# Binder replacements against ribosomal protein S17

The starting design is a three-helix, 88-residue minibinder lying across the strands of 30S ribosomal protein S17 from Hydroidolina. All structures and binding effects here are computed, not measured.

Target sequence: MSQFLGQVVGTKMQRTVKVCVNSLQLHPVILKYWNHKKIYFAHDAEEKCREGDLILIRQCRKLSKKKSYKVIDIVEAAPVQTADLKQATGISQSG

Starting binder: SEAEEEAEEMEEELNELIVELLRIILRYARRERVRRRATRAYMRAIMRVRDEAVERGWSFREIKRQMRRAARRVIRQAEREEEEEEHQ

Predicted structure:
Amino acid sequence: MSQFLGQVVGTKMQRTVKVCVNSLQLHPVILKYWNHKKIYFAHDAEEKCREGDLILIRQCRKLSKKKSYKVIDIVEAAPVQTADLKQATGISQSG
Amino acid sequence: SEAEEEAEEMEEELNELIVELLRIILRYARRERVRRRATRAYMRAIMRVRDEAVERGWSFREIKRQMRRAARRVIRQAEREEEEEEHQ
């Protein structure tokens, strides 16, 4: 079952993340590889992914017309912006 | 077509190798700081392997060899960092 590493580039959809996967594609005529960026739509049931996260997705049965992948894991979360102020109430730096 | 199917299988095999090598790296990087550094270094190294494969026209076998080599370098660095933190 195919698993891919990708970066989240969109989270505007309900329970669905837009994932950019970089891969090498062999052109079947020229027999030469190209860098190929492929966009996948993956189910994120818990809506935990944020833009910039490095995530693992796996092929699954179709969940909708365009969605045949699901998020398995967040491998590396995107850096948190410190300017977000972590709620204005008593947030300490060390969390 | 048969040629298109073979190209897709090779692409999937490379993507699966990338995931498998990351899992191996993370067996050696136990502490969270080391894991984050190793993951970032690995992903940068894989990006460079992809770019060089395109530029130099590497074969499928050479691409895999270079990905494994990149992973080994990351593993050696992660081992050094883990050992340094163990002696704190």

On the binder's helix 1, Ala7 rests against target Leu26, Leu14 against target Leu24, and Val19 against target Phe4, Leu5 and Leu56. Helix 2 supplies a salt bridge from Arg40 to target Glu76 and hydrogen bonds from Arg50 and Asp51. Helix 3 brings Phe60 and Ile63 against target Tyr33.

Every replacement is in the binder. Each mutant is built on, and compared with, the best design so far, called the baseline.

## Mutant 1

What does M10I/E16F, in helix 1, do to binding?

Result: Predicted binding is essentially unchanged, so the baseline stays. Ile10 packs against target Tyr33, which methionine only grazed. Phe16 finds no steady partner, where glutamate brushed the target's first three residues. Binder Glu4 gains packing on target Pro28, but Glu11 stops packing on target Ser23.

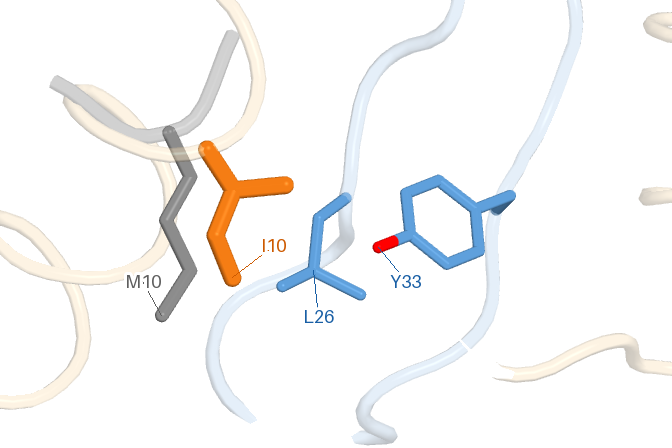
M10I beside target Leu26 and Tyr33, with the old side chain gray, the new one orange and target residues blue. Only one of the repeated predictions is pictured each time, with dashes for its possible hydrogen bonds; the text goes by what most predictions agree on, which may be fewer bonds.

## Mutant 2

How does R40L/R50I, in helix 2, fare?

Result: It is predicted to bind far worse and cannot be placed reliably on the target. Leucine cannot keep Arg40's salt bridge to target Glu76, nor isoleucine Arg50's hydrogen bond to the target's Asn22 backbone. Either replacement could be responsible.

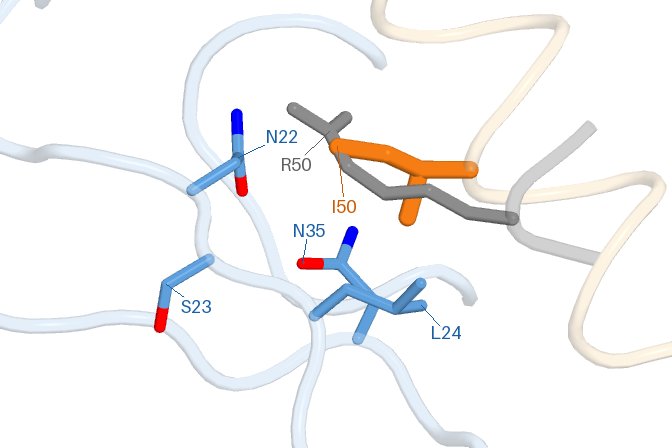
R50I near target Asn22, Ser23, Leu24 and Asn35.

## Mutant 3

What follows from V19F/A53F, in helices 1 and 2?

Result: Predicted binding is greatly reduced, and no dependable arrangement emerges. Val19 already fits against target Phe4, Leu5 and Leu56, while Ala53 lies just within reach of target Leu24. An aromatic ring may crowd either site.

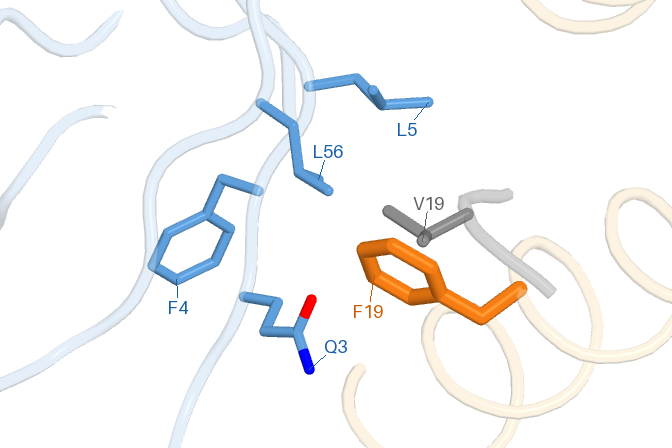
V19F among target Gln3, Phe4, Leu5 and Leu56.

## Mutant 4

What is the effect of A7V/E16D, in helix 1?

Result: The pair is expected to reduce affinity, and the binder's position becomes uncertain. Ala7 sat against target Leu26, while Glu16 made only glancing contact. Valine and aspartate both favor helices less than the residues they replace, which may contribute.

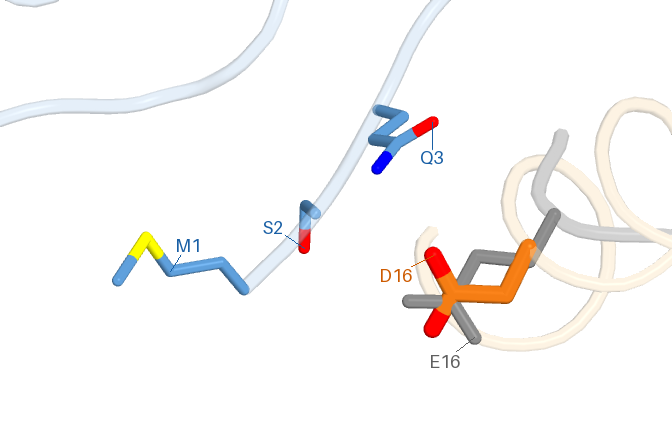
E16D beside target Met1, Ser2 and Gln3.

## Mutant 5

How does E11K/E16D/R23I/I63L, in helices 1 and 3, compare?

Result: Predicted binding is sharply reduced, with no trustworthy model of the complex. The replacements reverse the charge of Glu11, which bonded to target Ser23, and remove Arg23's bond to target Gln3. They also reshape Ile63, which lay against target Leu24 and Tyr33. Their effects cannot be separated.

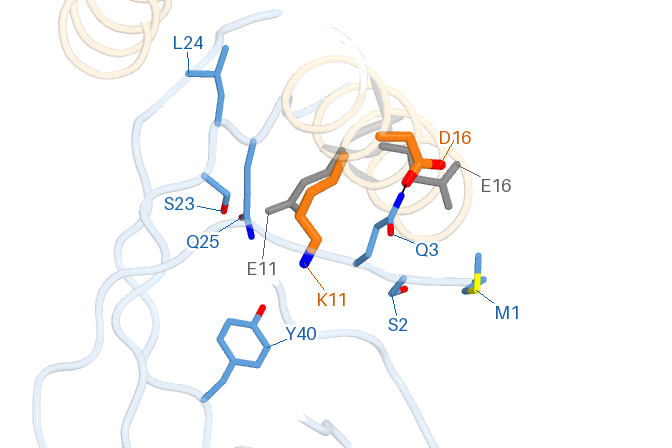
E11K and E16D with target Met1 to Gln3, Ser23 to Gln25 and Tyr40.

## Mutant 6

What happens with R36S/S59F, in helix 2 and a loop?

Result: Predicted binding is about the same, and neither replacement is kept. Ser36 hydrogen-bonds to target Glu76, which arginine hardly reached. Phe59 only skims target Tyr33, as serine did. Binder Arg50 loses its packing on target Ser23, perhaps offsetting the new bond.

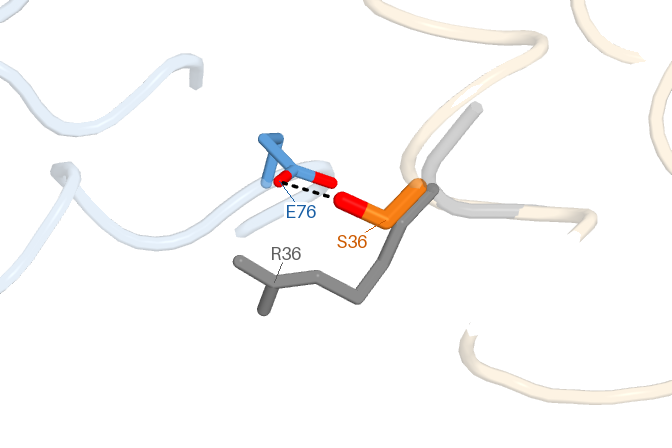
R36S next to target Glu76.

## Mutant 7

What does A7Y/E16H, in helix 1, do?

Result: This mutant is predicted to bind worse, and where it sits is unclear. Histidine replaces a loosely engaged glutamate, and tyrosine adds bulk where alanine met target Leu26. Together with A7V, this suggests limited room at position 7, though both mutants also change position 16.

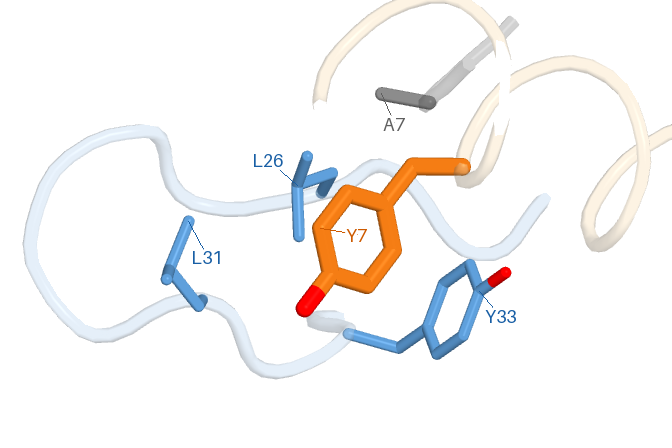
A7Y near target Leu26, Leu31 and Tyr33.

## Mutant 8

How does E12P/R36K/D51T/A53L, in helices 1 and 2, perform?

Result: It is expected to reduce affinity severely, and the binding geometry is unresolved. Proline removes Glu12's hydrogen bond to target Ser2 and may distort helix 1. Asp51, which bonded to target Asn35, is also replaced, as are two marginal contact residues, so the cause remains open.

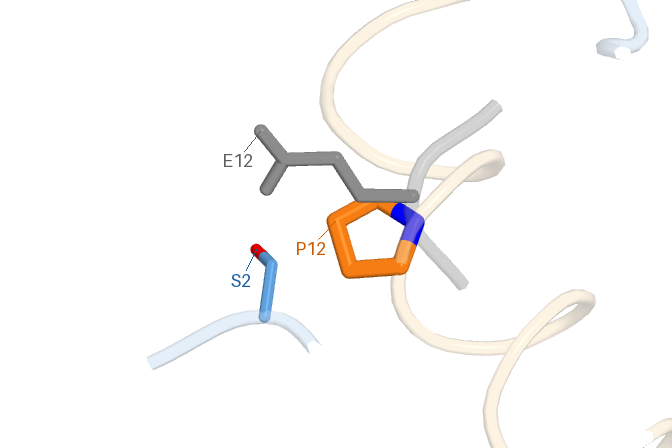
E12P beside target Ser2.

## Mutant 9

What comes of M10F/R23N/R40H/V54L, in helices 1 and 2?

Result: Predicted binding is much reduced, without a convincing placement. Shorter side chains may not reach target Gln3 and Glu76 as the arginines did. Leucine also adds bulk where Val54 met target Trp34, and phenylalanine does so near target Tyr33. No single replacement can be blamed.

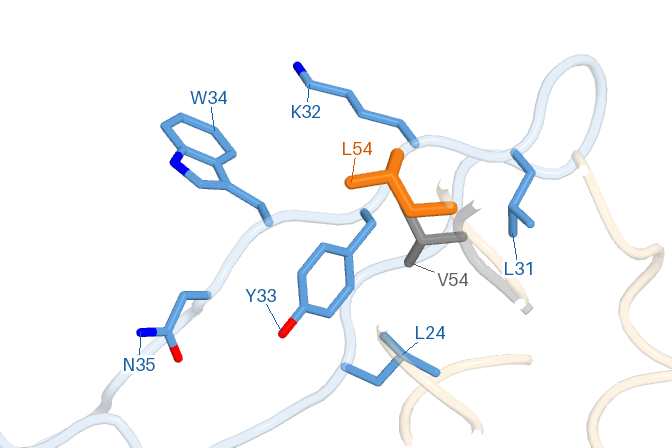
V54L near target Leu24 and Leu31 to Asn35.

## Mutant 10

How does R23L/R50Q, in helices 1 and 2, affect binding?

Result: Predicted binding is virtually unchanged, and the baseline stands. Leu23 gives up the hydrogen bond to target Gln3. Gln50 loses the bond to the target's Asn22 backbone but still packs on target Leu24. Neither bond appears essential, which makes their loss an unlikely explanation for earlier setbacks.

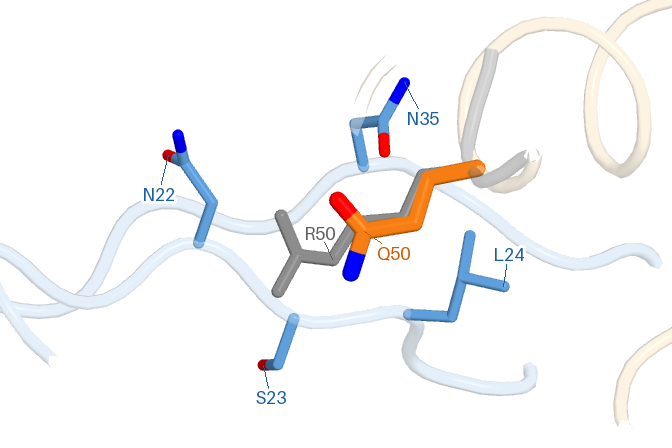
R50Q with target Asn22, Ser23, Leu24 and Asn35.

## Mutant 11

What does L14I/I18Q/R50L/D51L, in helices 1 and 2, bring?

Result: It is predicted to bind much worse, with no settled orientation. The replacements reshape Leu14's contact with target Leu24, put a polar group near target Leu5, and remove hydrogen-bonding side chains facing target Asn22 and Asn35. Several could contribute.

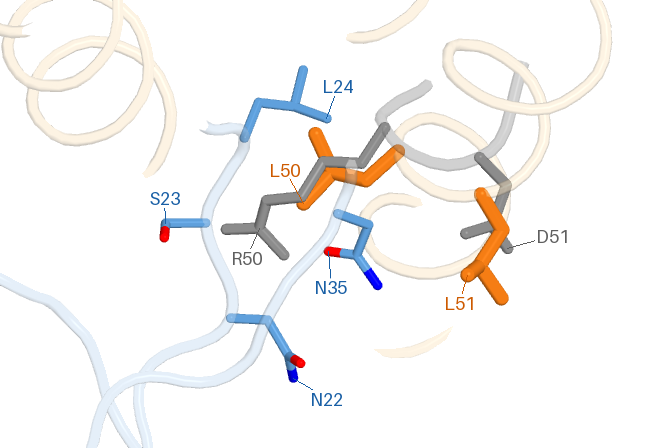
R50L and D51L facing target Asn22, Ser23, Leu24 and Asn35.

## Mutant 12

What is the effect of N15G/E16N, in helix 1?

Result: Predicted binding is improved, and this becomes the baseline. Gly15 gives up most of asparagine's contact with target Phe4, while Asn16 hydrogen-bonds to the backbone of target Met1 and Gln3. Binder Ile18 takes over from Val19 against target Leu5, although Arg23 now lies near the like-charged target Arg58. Glycine may make room for the amide to reach the backbone, but neither replacement is tested alone.

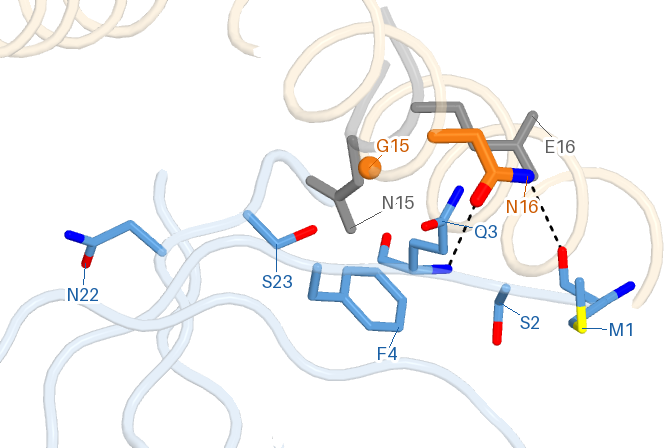
E16N and N15G with target Met1 to Phe4, Asn22 and Ser23.

## Mutant 13

How does L14V/G15T, in helix 1, compare?

Result: Predicted binding is strongly reduced, and the complex cannot be modelled with confidence. Valine may fall short of target Leu24, which leucine reached, while threonine may crowd target Gln3 and Phe4, which glycine only brushed.

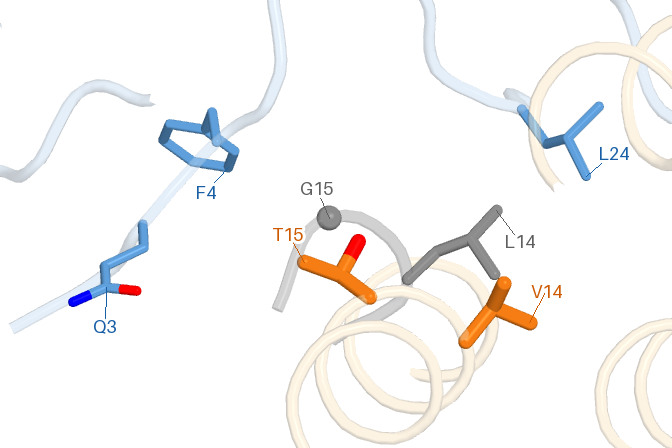
G15T and L14V near target Gln3, Phe4 and Leu24.

## Mutant 14

What happens with L14I/R50S, in helices 1 and 2?

Result: The mutant is predicted to bind far worse. Leu14 and Arg50 both packed on target Leu24, whereas Ile14 and Ser50 scarcely reach it. Hydrogen bonds to target Asn22 and Gln3 also disappear, and added packing on target Gln25 and Leu26 does not compensate. Since mutant 10 tolerates losing those bonds, uncovering Leu24 is the likelier cause.

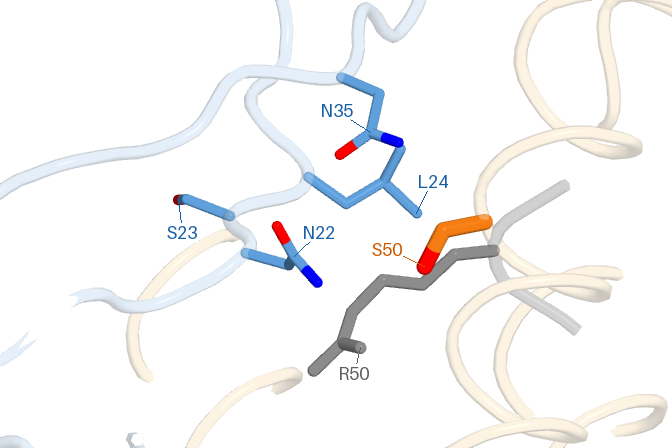
R50S near target Asn22, Ser23, Leu24 and Asn35.

## Mutant 15

How does L14W/V19K/R23Y/S59W, in helix 1 and a loop, fare?

Result: A large reduction in affinity is expected, and no reliable fit is found. Lysine brings charge to Val19's site against target Phe4 and Leu56, and tryptophan may overfill Leu14's place against target Leu24. Both are plausible causes, although the other replacements may contribute.

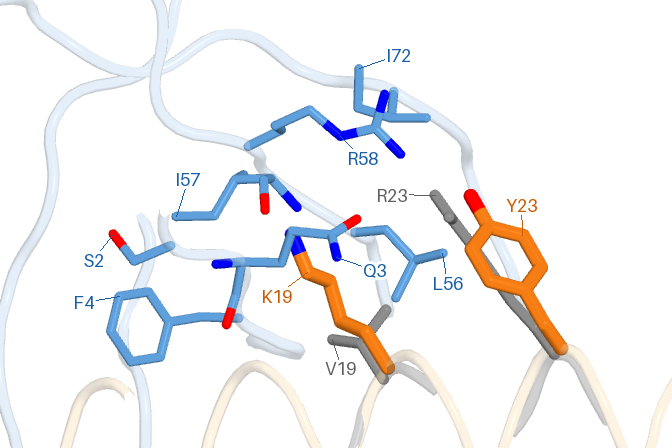
V19K and R23Y, laid onto the earlier design's pose, near target Gln3, Phe4, Leu56 and Arg58.

## Mutant 16

What does E11Q/D51P, in helices 1 and 2, do?

Result: Predicted binding is heavily reduced, leaving the binder's placement in doubt. In this baseline, Glu11 bonds to target Ser23 and forms a salt bridge with target Lys38, which neutral glutamine cannot keep. Proline removes Asp51's bond to target Asn35 and may kink helix 2.

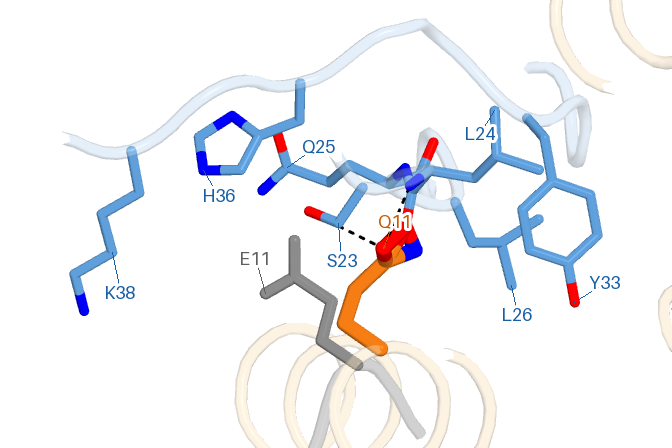
E11Q near target Ser23, His36 and Lys38.

## Mutant 17

What follows from A3L/M10Q, in helix 1?

Result: The pair is expected to enhance affinity and joins the baseline. Leu3 reaches target Pro28, where alanine had no lasting contact. Gln10 hydrogen-bonds to target Tyr33, which methionine only skimmed. Binder Glu4 and Ala7 also pack on target Pro28 and Leu26, suggesting that the start of the helix is better anchored.

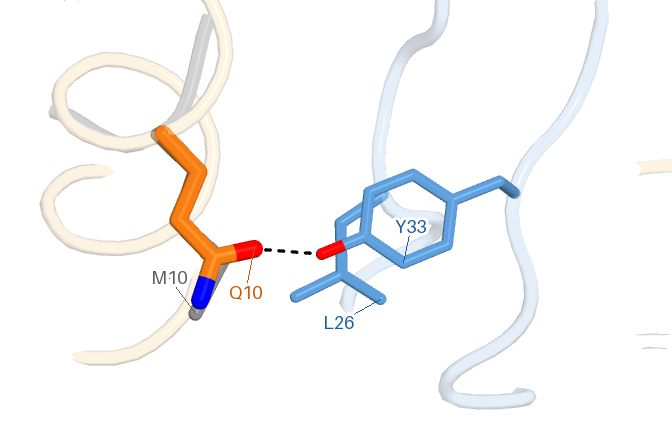
M10Q beside target Leu26 and Tyr33.

## Mutant 18

How does N16I/D51T, in helices 1 and 2, perform?

Result: It is predicted to bind far worse. Isoleucine's side chain cannot make asparagine's hydrogen bonds to the backbone of target Met1 and Gln3, and Thr51 loses the link to target Asn35. Both polar anchors go together, so their shares are unknown.

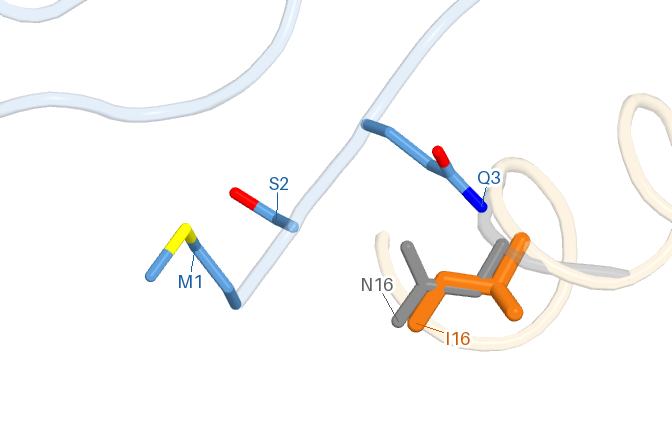
N16I beside target Met1, Ser2 and Gln3.

## Mutant 19

What is the effect of E6L/T39I/Y42F/R50M, in helices 1 and 2?

Result: Predicted binding is improved, and all four are kept. Leu6 and Ile39 pack on target Leu26 and Val75, where their predecessors made little or no contact. Met50 preserves arginine's packing on target Asn22, Ser23 and Leu24, while Phe42 has no steady partner. Binder Glu8 and Glu12 gain salt bridges to target Lys67, though Glu11 loses its bond to target Ser23. Broader nonpolar coverage plausibly helps, but no replacement is isolated.

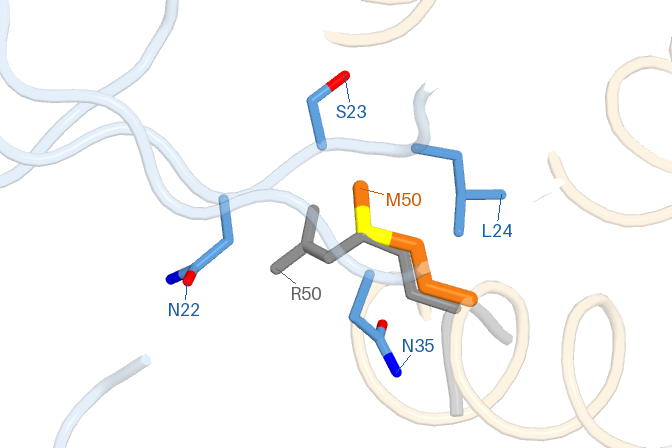
R50M against target Asn22, Ser23, Leu24 and Asn35.

## What the target wants

Mutant 19 is the best design overall. It carries A3L/E6L/M10Q/N15G/E16N/T39I/Y42F/R50M and is predicted to bind far better than the start, with a confidently modelled interface.

Final binder: SELEELAEEQEEELGNLIVELLRIILRYARRERVRRRAIRAFMRAIMRVMDEAVERGWSFREIKRQMRRAARRVIRQAEREEEEEEHQ

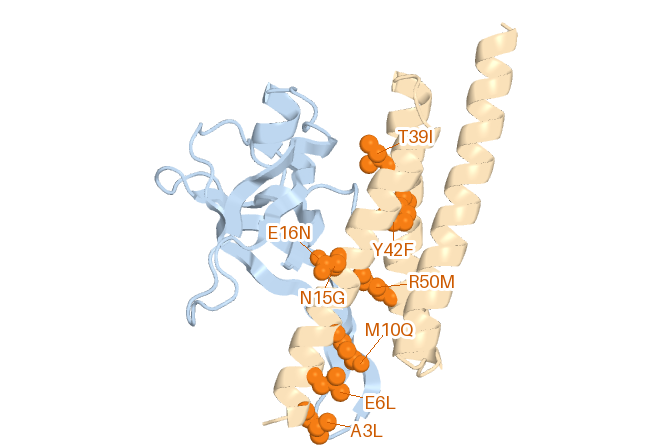
The final complex, with the target pale blue, the binder pale orange and side chains that differ from the start as orange spheres.

The predictions favor close nonpolar packing on the target's strands. Binder Leu14, Met50 and Ile63 cover target Leu24, Val19 fits target Phe4 and Leu56, and Ile18, Leu22 and Met43 meet target Leu5. Position 50 appears to need a long side chain, unbranched near the backbone, but no charge. Binder Leu3, Leu6 and Ile39 extend the packing to target Pro28, Leu26 and Val75, while Val54 and Phe60 meet target Trp34 and Tyr33.

The favored polar groups are amides at binder positions 10 and 16, for target Tyr33 and the target's N-terminal backbone, with glycine at 15. Glutamates at 8 and 12 complement target Lys67, and Glu11 bonds to target His36.

The predictions disfavor helix prolines, extra bulk at binder positions 7, 15, 19 and 53, and replacing Glu11 or Leu14. Replacing Arg40 or Asp51 also always accompanies reduced predicted binding, though neither is a steady contact in the final model. Because every mutant combines replacements, these preferences remain inferences.